# Tuning a nanobody against a bacterial papain-type cysteine protease

The target was a bacterial cysteine protease of the papain type, possibly one domain of a larger protein. The binding site lay across several strands, their surrounding loops and a short stretch of helix.

Target sequence: MAQHLNQMKGCLASGYPFIIGFAVYESFESKKVAETGHAPMPAHAEKMLGGHCVLVVGYDDAHQRFILRNSWGVAWGMEGYFTLPYGYLMDPNLSSDFWTIRLVAA

Starting nanobody sequence: QVQLVESGGGLVQPGGRLRLSCAASGFTHTILRMQWYRQSPGTERELVAAIITNSGITDYGDSVKGRFTISRDNAKTTVYLEMNSLKPEDTATYYCSARDIYKKYWGRGTQVTVSS

This is the structural model for those sequences.
């Protein structure tokens, strides 16, 4: 596979956010995620609840996580932000529909 | 020991300018986001501006868009708030905040007063 992770981080480091769609599993809607904003990889037995489009705005290499902005209000998650493991965005079964913010409708 | 030290507040006339600074030190984890909040007596703190540390992507409260600019230095240890076209309603205590993956930290605040 091409250096997809490095390309995503390079885009962010240059100041360009991008939109993704990701698969929402049961653990994402847990109380723990609502309080901390740190979503895990879904466990094997989890049910998919649907898809959700969000803005990717940064990353944290120390914890191997992307930083994303949600649309569910500032009381949810990490002051309206959340994190996903790098693996979430690298897995085509868990994320798709990558779009840069250039006034392009999704 | 985590410290956030604000400076640059003061008294300014309507239409004036100020530049606030916030120096961050003592963090043992990566700072993910830095922000400015403000609060007037009897109100809740409100977000003024935020910047994502390693991307520089910014966000602003609606009441300050186009007038305020958040930025940071190359060492990523100091964040600034450039405030232009100041109005009496911008009068508040301005707080610097920094967020690592575990929690959010606050400075002591600096007073900005916009009055003729």
């Amino acid at each position: 596979m091409a250096q997809h992770l490095n390309q995503m981080k390079g885009c962010l480091a240059s100041g360009y956010p991008f939109i993704i769609g990701f698969a929402v599993y049961e653990s994402f809607e847990s109380k723990k995620v609502a309080e901390t904003g740190h979503a895990p990889m879904p466990a094997h037995a989890e049910k998919m609840l649907g898809g959700h489009c969000v803005l990717v705005v940064g990353y944290d290499d120390a914890h191997q996580r992307f930083i994303l902005r949600n649309s569910w209000g500032v009381a949810w998650g990490m002051e309206g932000y959340f994190t996903l493991p790098y693996g979430y965005l690298m897995d085509p079964n868990l994320s798709s529909d990558f779009w840069t913010i250039r006034l392009v409708a999704a | 020991q985590v410290q956030l030290v604000e400076s640059g507040g003061g008294l300014v006339q309507p239409g004036g300018r100020l530049r606030l600074s916030c120096a961050a030190s003592g963090f043992t984890h990566t700072i993910l986001r830095m922000q400015w909040y403000r609060q007037s007596p009897g109100t809740e703190r409100e977000l003024v501006a935020a910047i994502i540390t390693n991307s520089g992507i910014t966000d602003y409260g609606d009441s300050v868009k186009g007038r305020f600019t958040i930025s940071r230095d190359n060492a990523k240890t100091t964040v600034y708030l450039e405030m232009n076209s100041l109005k009496p309603e911008d009068t508040a205590t301005y707080y610097c905040s920094a967020r690592d993956i575990y929690k959010k930290y606050w400075g002591r605040g600096t007073q900005v007063t916009v009055s003729s």

On the target, L12, P17, V57, I67, M78 and Y81 offered nonpolar surface, among the charged or polar H38, D60, H63, R69 and E79. The nanobody reached this site with all three binding loops, CDR1, CDR2 and CDR3. Numbering here runs sequentially along each chain and follows no antibody scheme.

Nothing was measured in a laboratory: all structures and outcomes were computed. Each round mutated the running best, and scoring above it meant better predicted binding.

## Round 1: N54S

In the binder's CDR2, N54 lay against target Y59 and hydrogen-bonded to its backbone. With serine there, the design scored above the starting nanobody and became the running best. S54 kept both interactions, so the contacts did not explain the gain. Perhaps the shorter side chain made the same bond with less crowding.

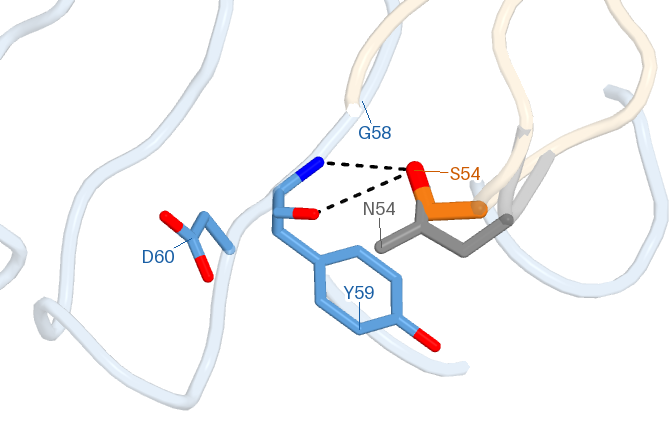
N54S is shown beside target G58, Y59 and D60, with the old side chain in gray, the new one in orange and target residues in blue. The close-ups each come from a single predicted structure, whose polar contacts are dashed; the discussion ignores those that don't recur across predictions.

## Round 2: S54Y

The new serine, with its bond to the backbone of target Y59, was next changed to tyrosine. This variant scored far below the running best, and S54 stayed. The complex could not be modelled with confidence. A large ring probably had no room so close to the target's main chain, where serine and asparagine had both fitted.

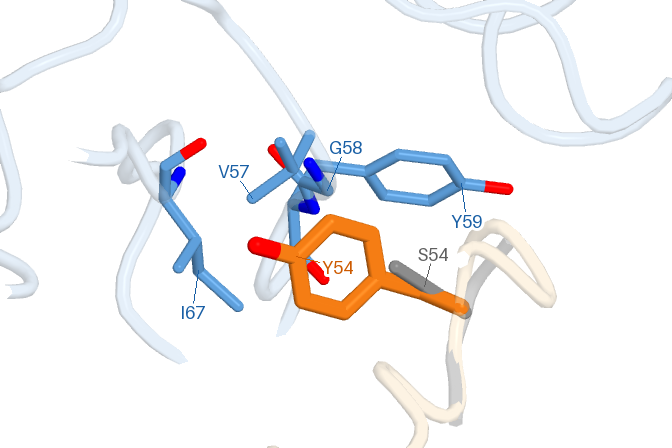
S54Y is overlaid on the earlier design's pose, near target V57, G58, Y59 and I67.

## Round 3: R33F and I52R

Binder R33, in CDR1, formed a salt bridge with target E79 and leaned on Y81, while binder I52, in CDR2, touched target V57 and Y81. They became phenylalanine and arginine, respectively. The pair scored far below the running best and was dropped. No reliable binding geometry emerged. Losing the salt bridge or pushing a charge into a nonpolar contact could each have been costly, and this round alone could not separate them.

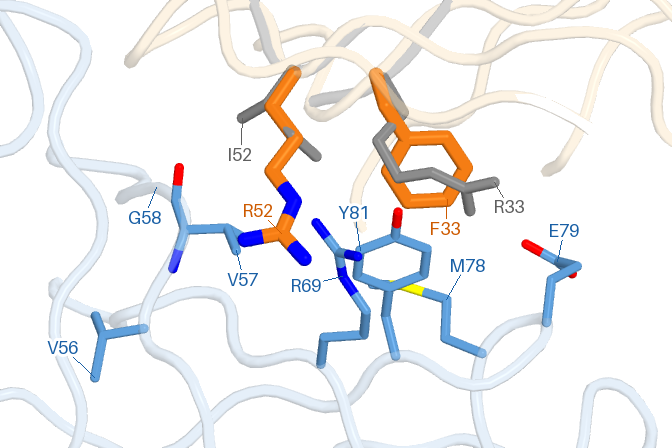
R33F and I52R are placed on the earlier design's pose, with target V57, R69, M78, E79 and Y81.

## Round 4: I57Y

Binder I57, in CDR2, rested on target G15, P17 and V57. A tyrosine in its place scored about level with the running best and was not kept. The ring left G15, retained P17 and V57, and reached target L55 and R69, hydrogen-bonding to the latter. An added hydrogen bond can be worth little when both partners must give up water to form it, which may have applied here.

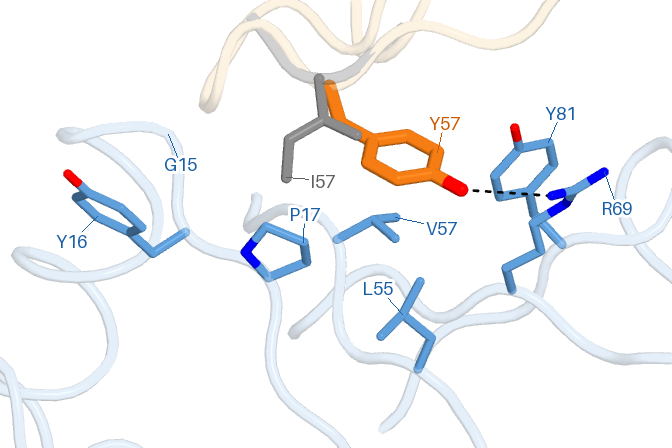
I57Y appears among target G15, P17, L55, V57 and R69.

## Round 5: S55M and D59Y

Two CDR2 residues changed together. Binder S55, which touched target L12 and hydrogen-bonded to the backbone of target V57, became methionine; binder D59, salt-bridged to target R69, became tyrosine. The result scored far below the running best and was discarded. Its placement was too uncertain to read contacts from. Both mutations added bulk and removed a group that had made a polar interaction, so either could have been responsible.

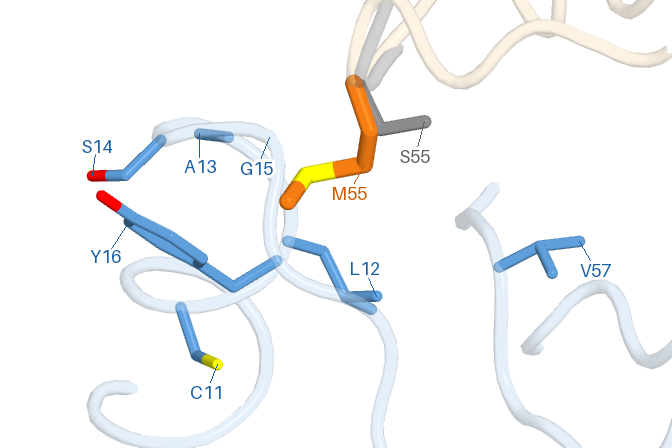
S55M is superimposed on the earlier design's pose, beside target L12, A13, G15 and V57.

## Round 6: R33F

Phenylalanine again replaced binder R33, the partner of target E79 and Y81, this time as the only mutation. The design scored above the running best, and R33F was carried forward with N54S. F33 gave up the salt bridge and settled against target M78 and Y81. Methionine and tyrosine are good neighbours for an aromatic ring, and E79 still had binder R99 and K104 to pair with, which may explain the gain. The result also pointed to I52R as the likely problem in round 3.

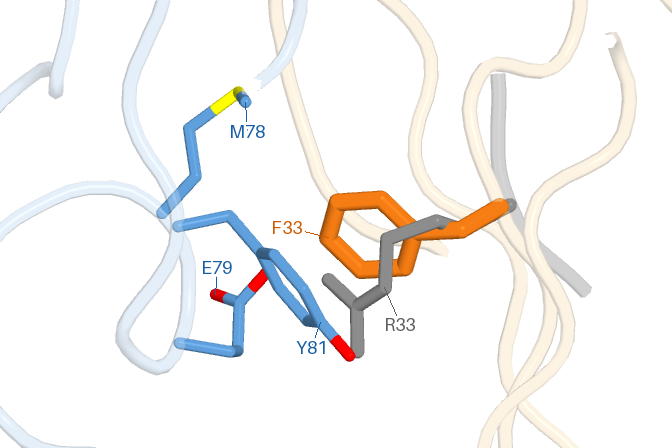
R33F is shown with target M78, E79 and Y81.

## Round 7: F33I

The binder's F33 ring, lying against target M78 and Y81, was exchanged for isoleucine. This scored on a par with the running best, so F33 remained. I33 touched only Y81, and neighbouring binder L32 also lost its contact with M78. Nonpolar contact with Y81 was apparently enough at this position.

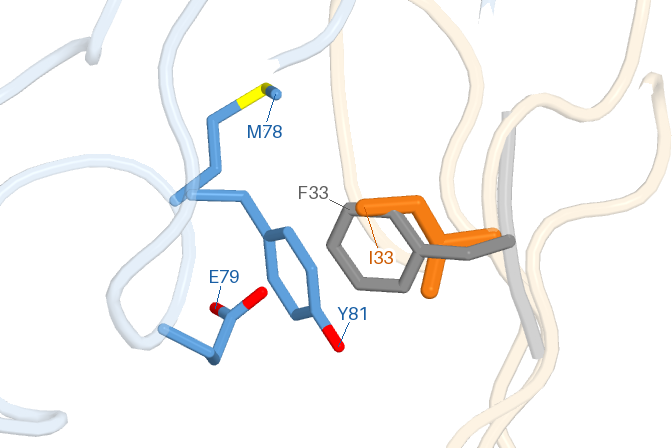
F33I is drawn next to target M78, E79 and Y81.

## Round 8: R99I and Y102F

In CDR3, binder R99 lay along target M78 and formed a salt bridge with E79, while binder Y102 only grazed target H63. Changing them to isoleucine and phenylalanine gave a design that scored below the running best and was set aside. I99 kept the M78 contact, F102 still grazed H63, and binder Q35 and Y37 picked up contacts with E79. The lost salt bridge was the likeliest cost, although neither mutation was tested alone.

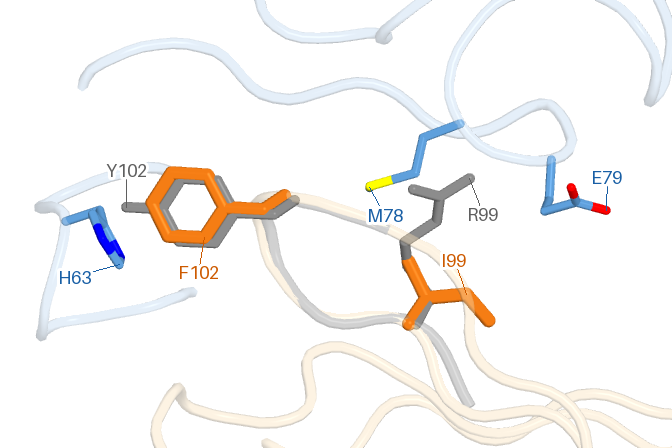
R99I and Y102F appear with target H63, M78 and E79.

## Round 9: H29E and D100E

Binder H29 in CDR1 and D100 in CDR3, neither in steady contact with the target, both became glutamate. The variant scored above the running best, and both mutations joined N54S and R33F. E29 just brushed target H63, E100 made no lasting contact, and binder Y102 now rested on target H38. These small changes did not clearly explain the gain, though a shift in the shape of CDR3 was one possibility.

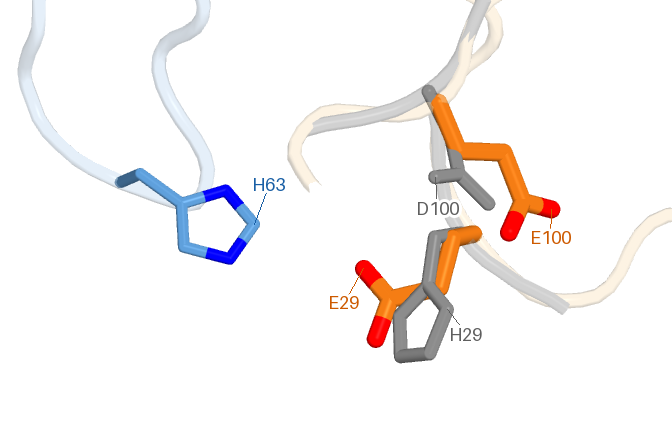
H29E and D100E are shown with target H63.

## Round 10: I57F

Phenylalanine was tried in place of binder I57, which still covered target G15, P17 and V57. It scored much like the running best, and isoleucine was retained. F57 traded G15 for target L55, as tyrosine had. The patch seemed to have room for a ring without rewarding one.

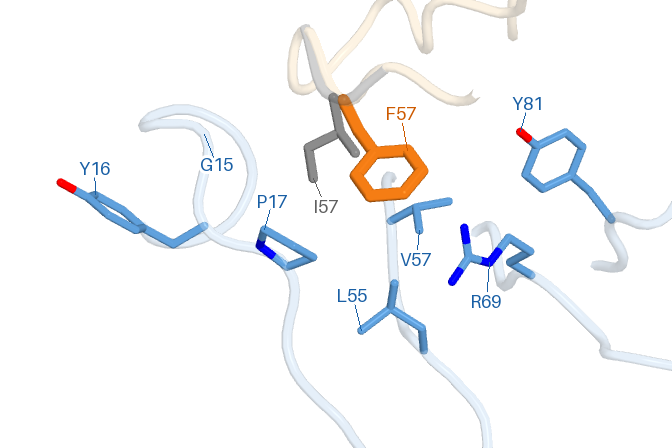
I57F is seen among target G15, P17, L55 and V57.

## Round 11: Y102N

Binder Y102, now against target H38, was mutated to asparagine. The design scored neither clearly above nor below the running best, which kept Y102. N102 hydrogen-bonded to H38, so one modest interaction may have stood in for another.

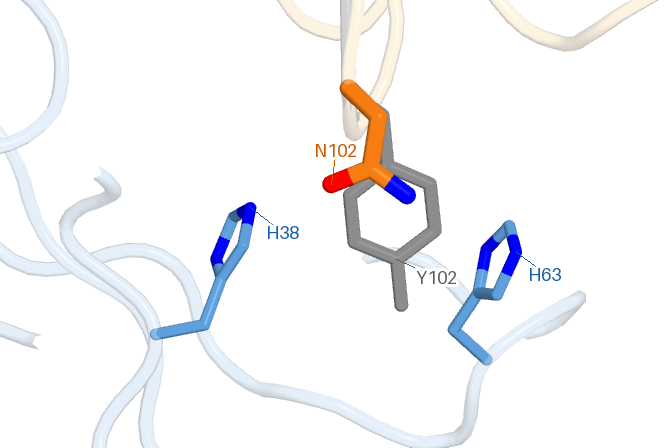
Y102N is drawn beside target H38 and H63.

## Round 12: S55A and D59Q

Alanine replaced binder S55, which touched target L12 and bonded to the backbone of target V57, and glutamine replaced binder D59, the salt-bridge partner of target R69. Together they scored below the running best and were not adopted. A55 still touched L12 but had no hydroxyl for the backbone bond. Q59 left R69 and hydrogen-bonded to target Y81. With little bulk added this time, the result suggested that at least one of the original polar interactions mattered.

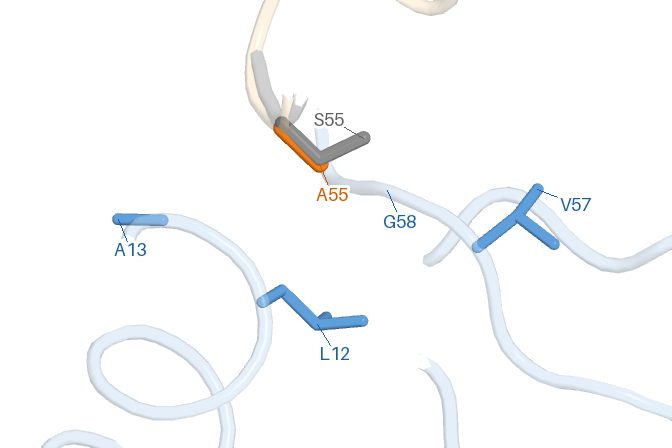
S55A is shown near target L12, A13, V57 and G58.

## Round 13: I57V

Binder I57, on target G15, P17 and V57, was shortened by one carbon to valine. The variant scored about even with the running best and was not carried forward. The valine lost G15 but held target P17 and V57, as every residue tried here had done. Those two were probably the useful part of the contact.

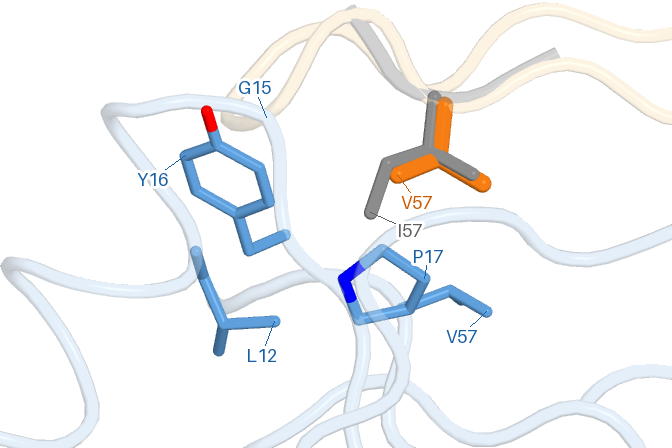
I57V appears with target L12, G15, P17 and V57.

## Round 14: E29H and I57V

Binder E29, in slight contact with target H63, went back to histidine, while valine again replaced binder I57 over target G15, P17 and V57. This combination scored level with the running best, which stayed unchanged. H29 had no steady contact, and the valine again lost G15. Since I57V alone had been neutral, E29 looked dispensable, indirectly suggesting D100E as the source of the gain in round 9.

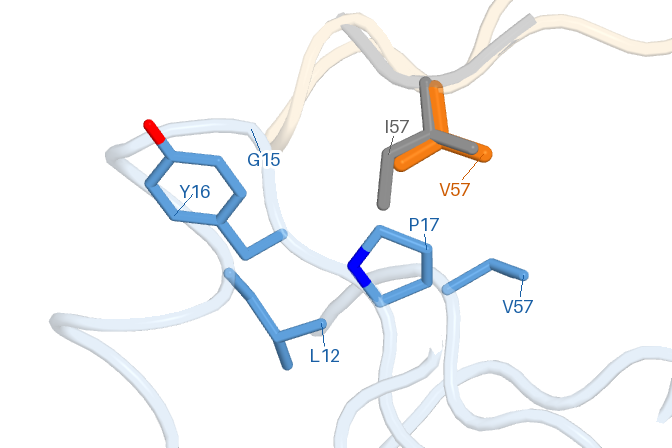
The I57V mutation of this pair is drawn with target G15, P17 and V57.

## Round 15: T30V and R99S

Binder T30, which skimmed target D60 and A62, became valine, and binder R99, which engaged target M78 and E79, became serine. The design scored below the running best, and neither mutation was kept. V30 skimmed only D60. S99 lost both M78 and the salt bridge, scarcely reaching E79, and binder L32 also lost M78. As in round 8, removing the arginine was the more plausible cause, but a second mutation again clouded the comparison.

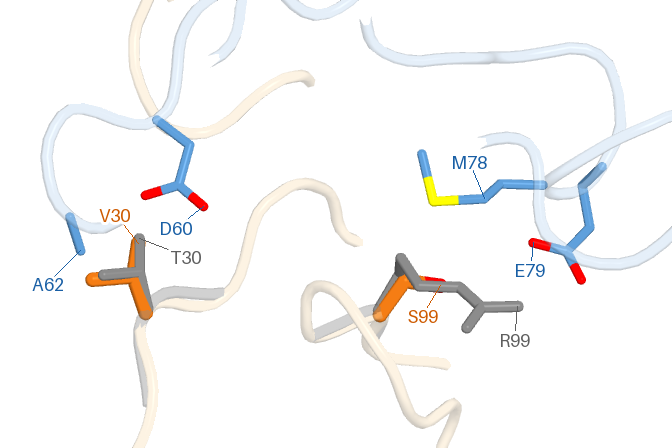
T30V and R99S are shown with target D60, A62, M78 and E79.

## Round 16: F33L

By this stage binder F33 touched target M78, E79 and Y81. Leucine in its place scored about the same as the running best, so the ring stayed. L33 contacted only Y81, while binder Q35 gained contact with target E79 and binder I52 with target I67. Those adjustments may have compensated, although isoleucine had already suggested that a smaller nonpolar residue would do.

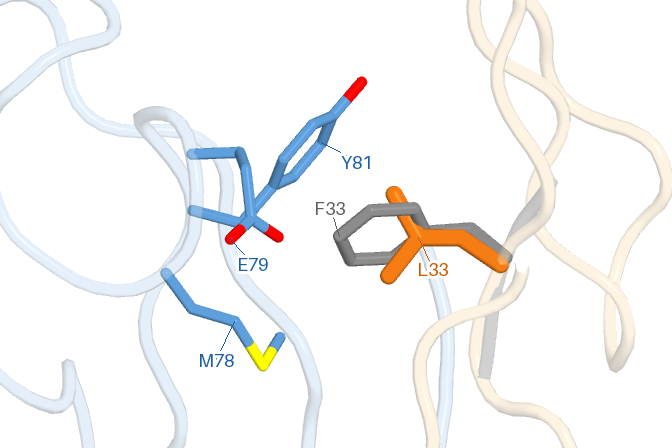
F33L is seen beside target M78, E79 and Y81.

## Round 17: K104Q

Binder K104, in CDR3, lay against target E79 and formed a salt bridge with it. The glutamine variant scored roughly level with the running best, and lysine was retained. Q104 still touched E79 without the charge pairing. That bridge apparently added little, perhaps because binder R99 already paired with the same glutamate.

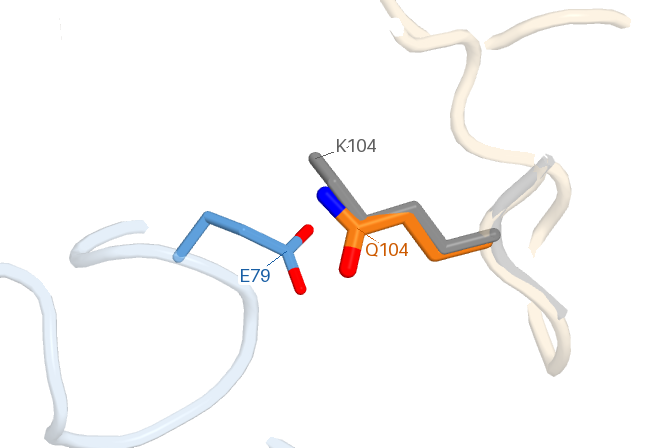
K104Q is drawn with target E79.

## Round 18: F33Y

A hydroxyl was added to binder F33, the ring touching target M78, E79 and Y81, to make tyrosine. The design scored on a par with the running best and did not replace it. Y33 lay against M78 and Y81 and hydrogen-bonded to E79 and the M78 backbone. The new bonds may only have repaid the cost of stripping water from these groups.

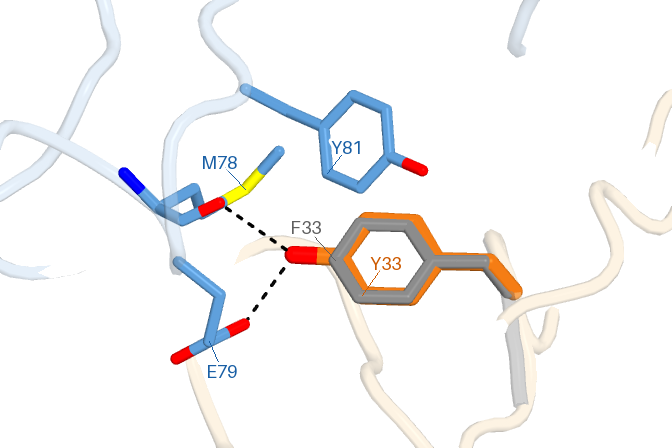
F33Y appears alongside target M78, E79 and Y81.

## Round 19: L32N

Binder L32, in CDR1, nestled against target D60, I67 and M78. It was changed to asparagine, which has a similar shape but is polar. The variant scored far below the running best, and leucine stayed. N32 still touched D60 and I67 and hydrogen-bonded to D60, but lost M78. Elsewhere, binder F33 reached target I67 and binder I101 reached target R65, while binder D59 lost its close packing with target R69. Losing the M78 contact had been harmless in round 7, so placing a polar amide against nonpolar I67 was the likelier cost.

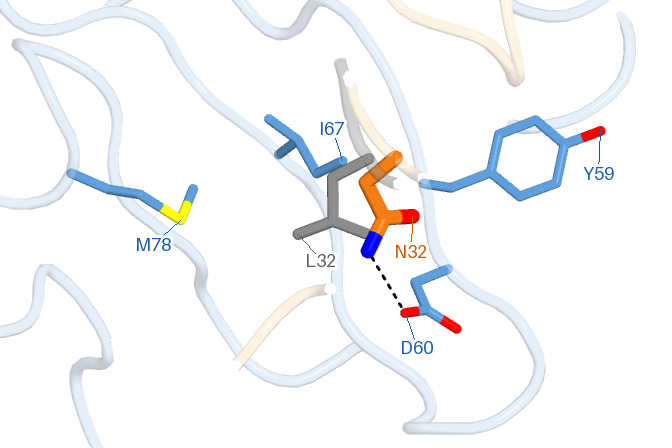
L32N is shown among target Y59, D60, I67 and M78.

## The design with H29E, R33F, N54S and D100E

The best design overall came from round 9 and carried H29E, R33F, N54S and D100E. It scored far above the starting nanobody, and its interface was predicted with confidence.

Final sequence: QVQLVESGGGLVQPGGRLRLSCAASGFTETILFMQWYRQSPGTERELVAAIITSSGITDYGDSVKGRFTISRDNAKTTVYLEMNSLKPEDTATYYCSAREIYKKYWGRGTQVTVSS

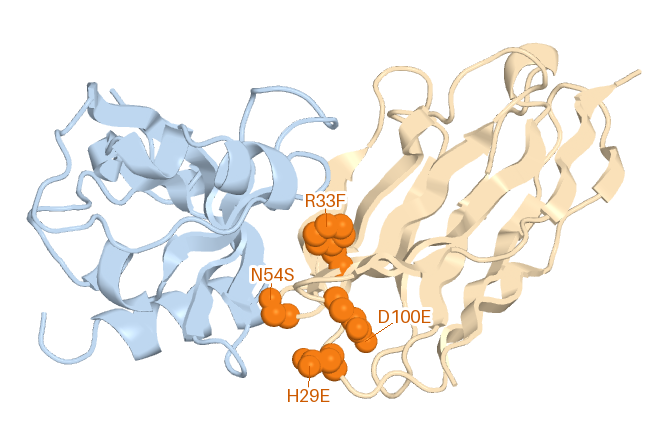
The whole final complex is shown with the target in pale blue, the binder in pale orange and the side chains changed by H29E, R33F, N54S and D100E as orange spheres.

## What this target wanted from a binder

The predictions favored a nonpolar centre, with binder L32 against target I67, binder F33 against target Y81, and binder I52 against target V57 and Y81. Position 33 did about equally well with phenylalanine, isoleucine, leucine or tyrosine. Binder position 57 similarly accepted branched or aromatic side chains over target P17 and V57.

Along the target's backbone at V57 and Y59, the predictions favored small hydrogen-bonding residues: serine at binder position 54 and probably at 55. They also appeared to favor salt bridges from binder D59 to target R69 and from binder R99 to target E79, though the evidence for positions 52, 55, 59 and 99 came from paired mutations. Binder positions 102 and 104 tolerated neutral amides, and E100 may have helped without steadily touching the target. Binder I101 contacted target H38 and H63 but was never varied.

The clearest changes to avoid, by these predictions, were a polar residue like asparagine at binder position 32 and a large ring at 54. Arginine at 52, bulky replacements at 55 and 59 together, and the loss of R99 also looked unfavorable. Extra hydrogen bonds from positions 33 and 57 did not improve predicted binding, which seemed to depend more on matching each side chain's size and polarity to the surface it faced.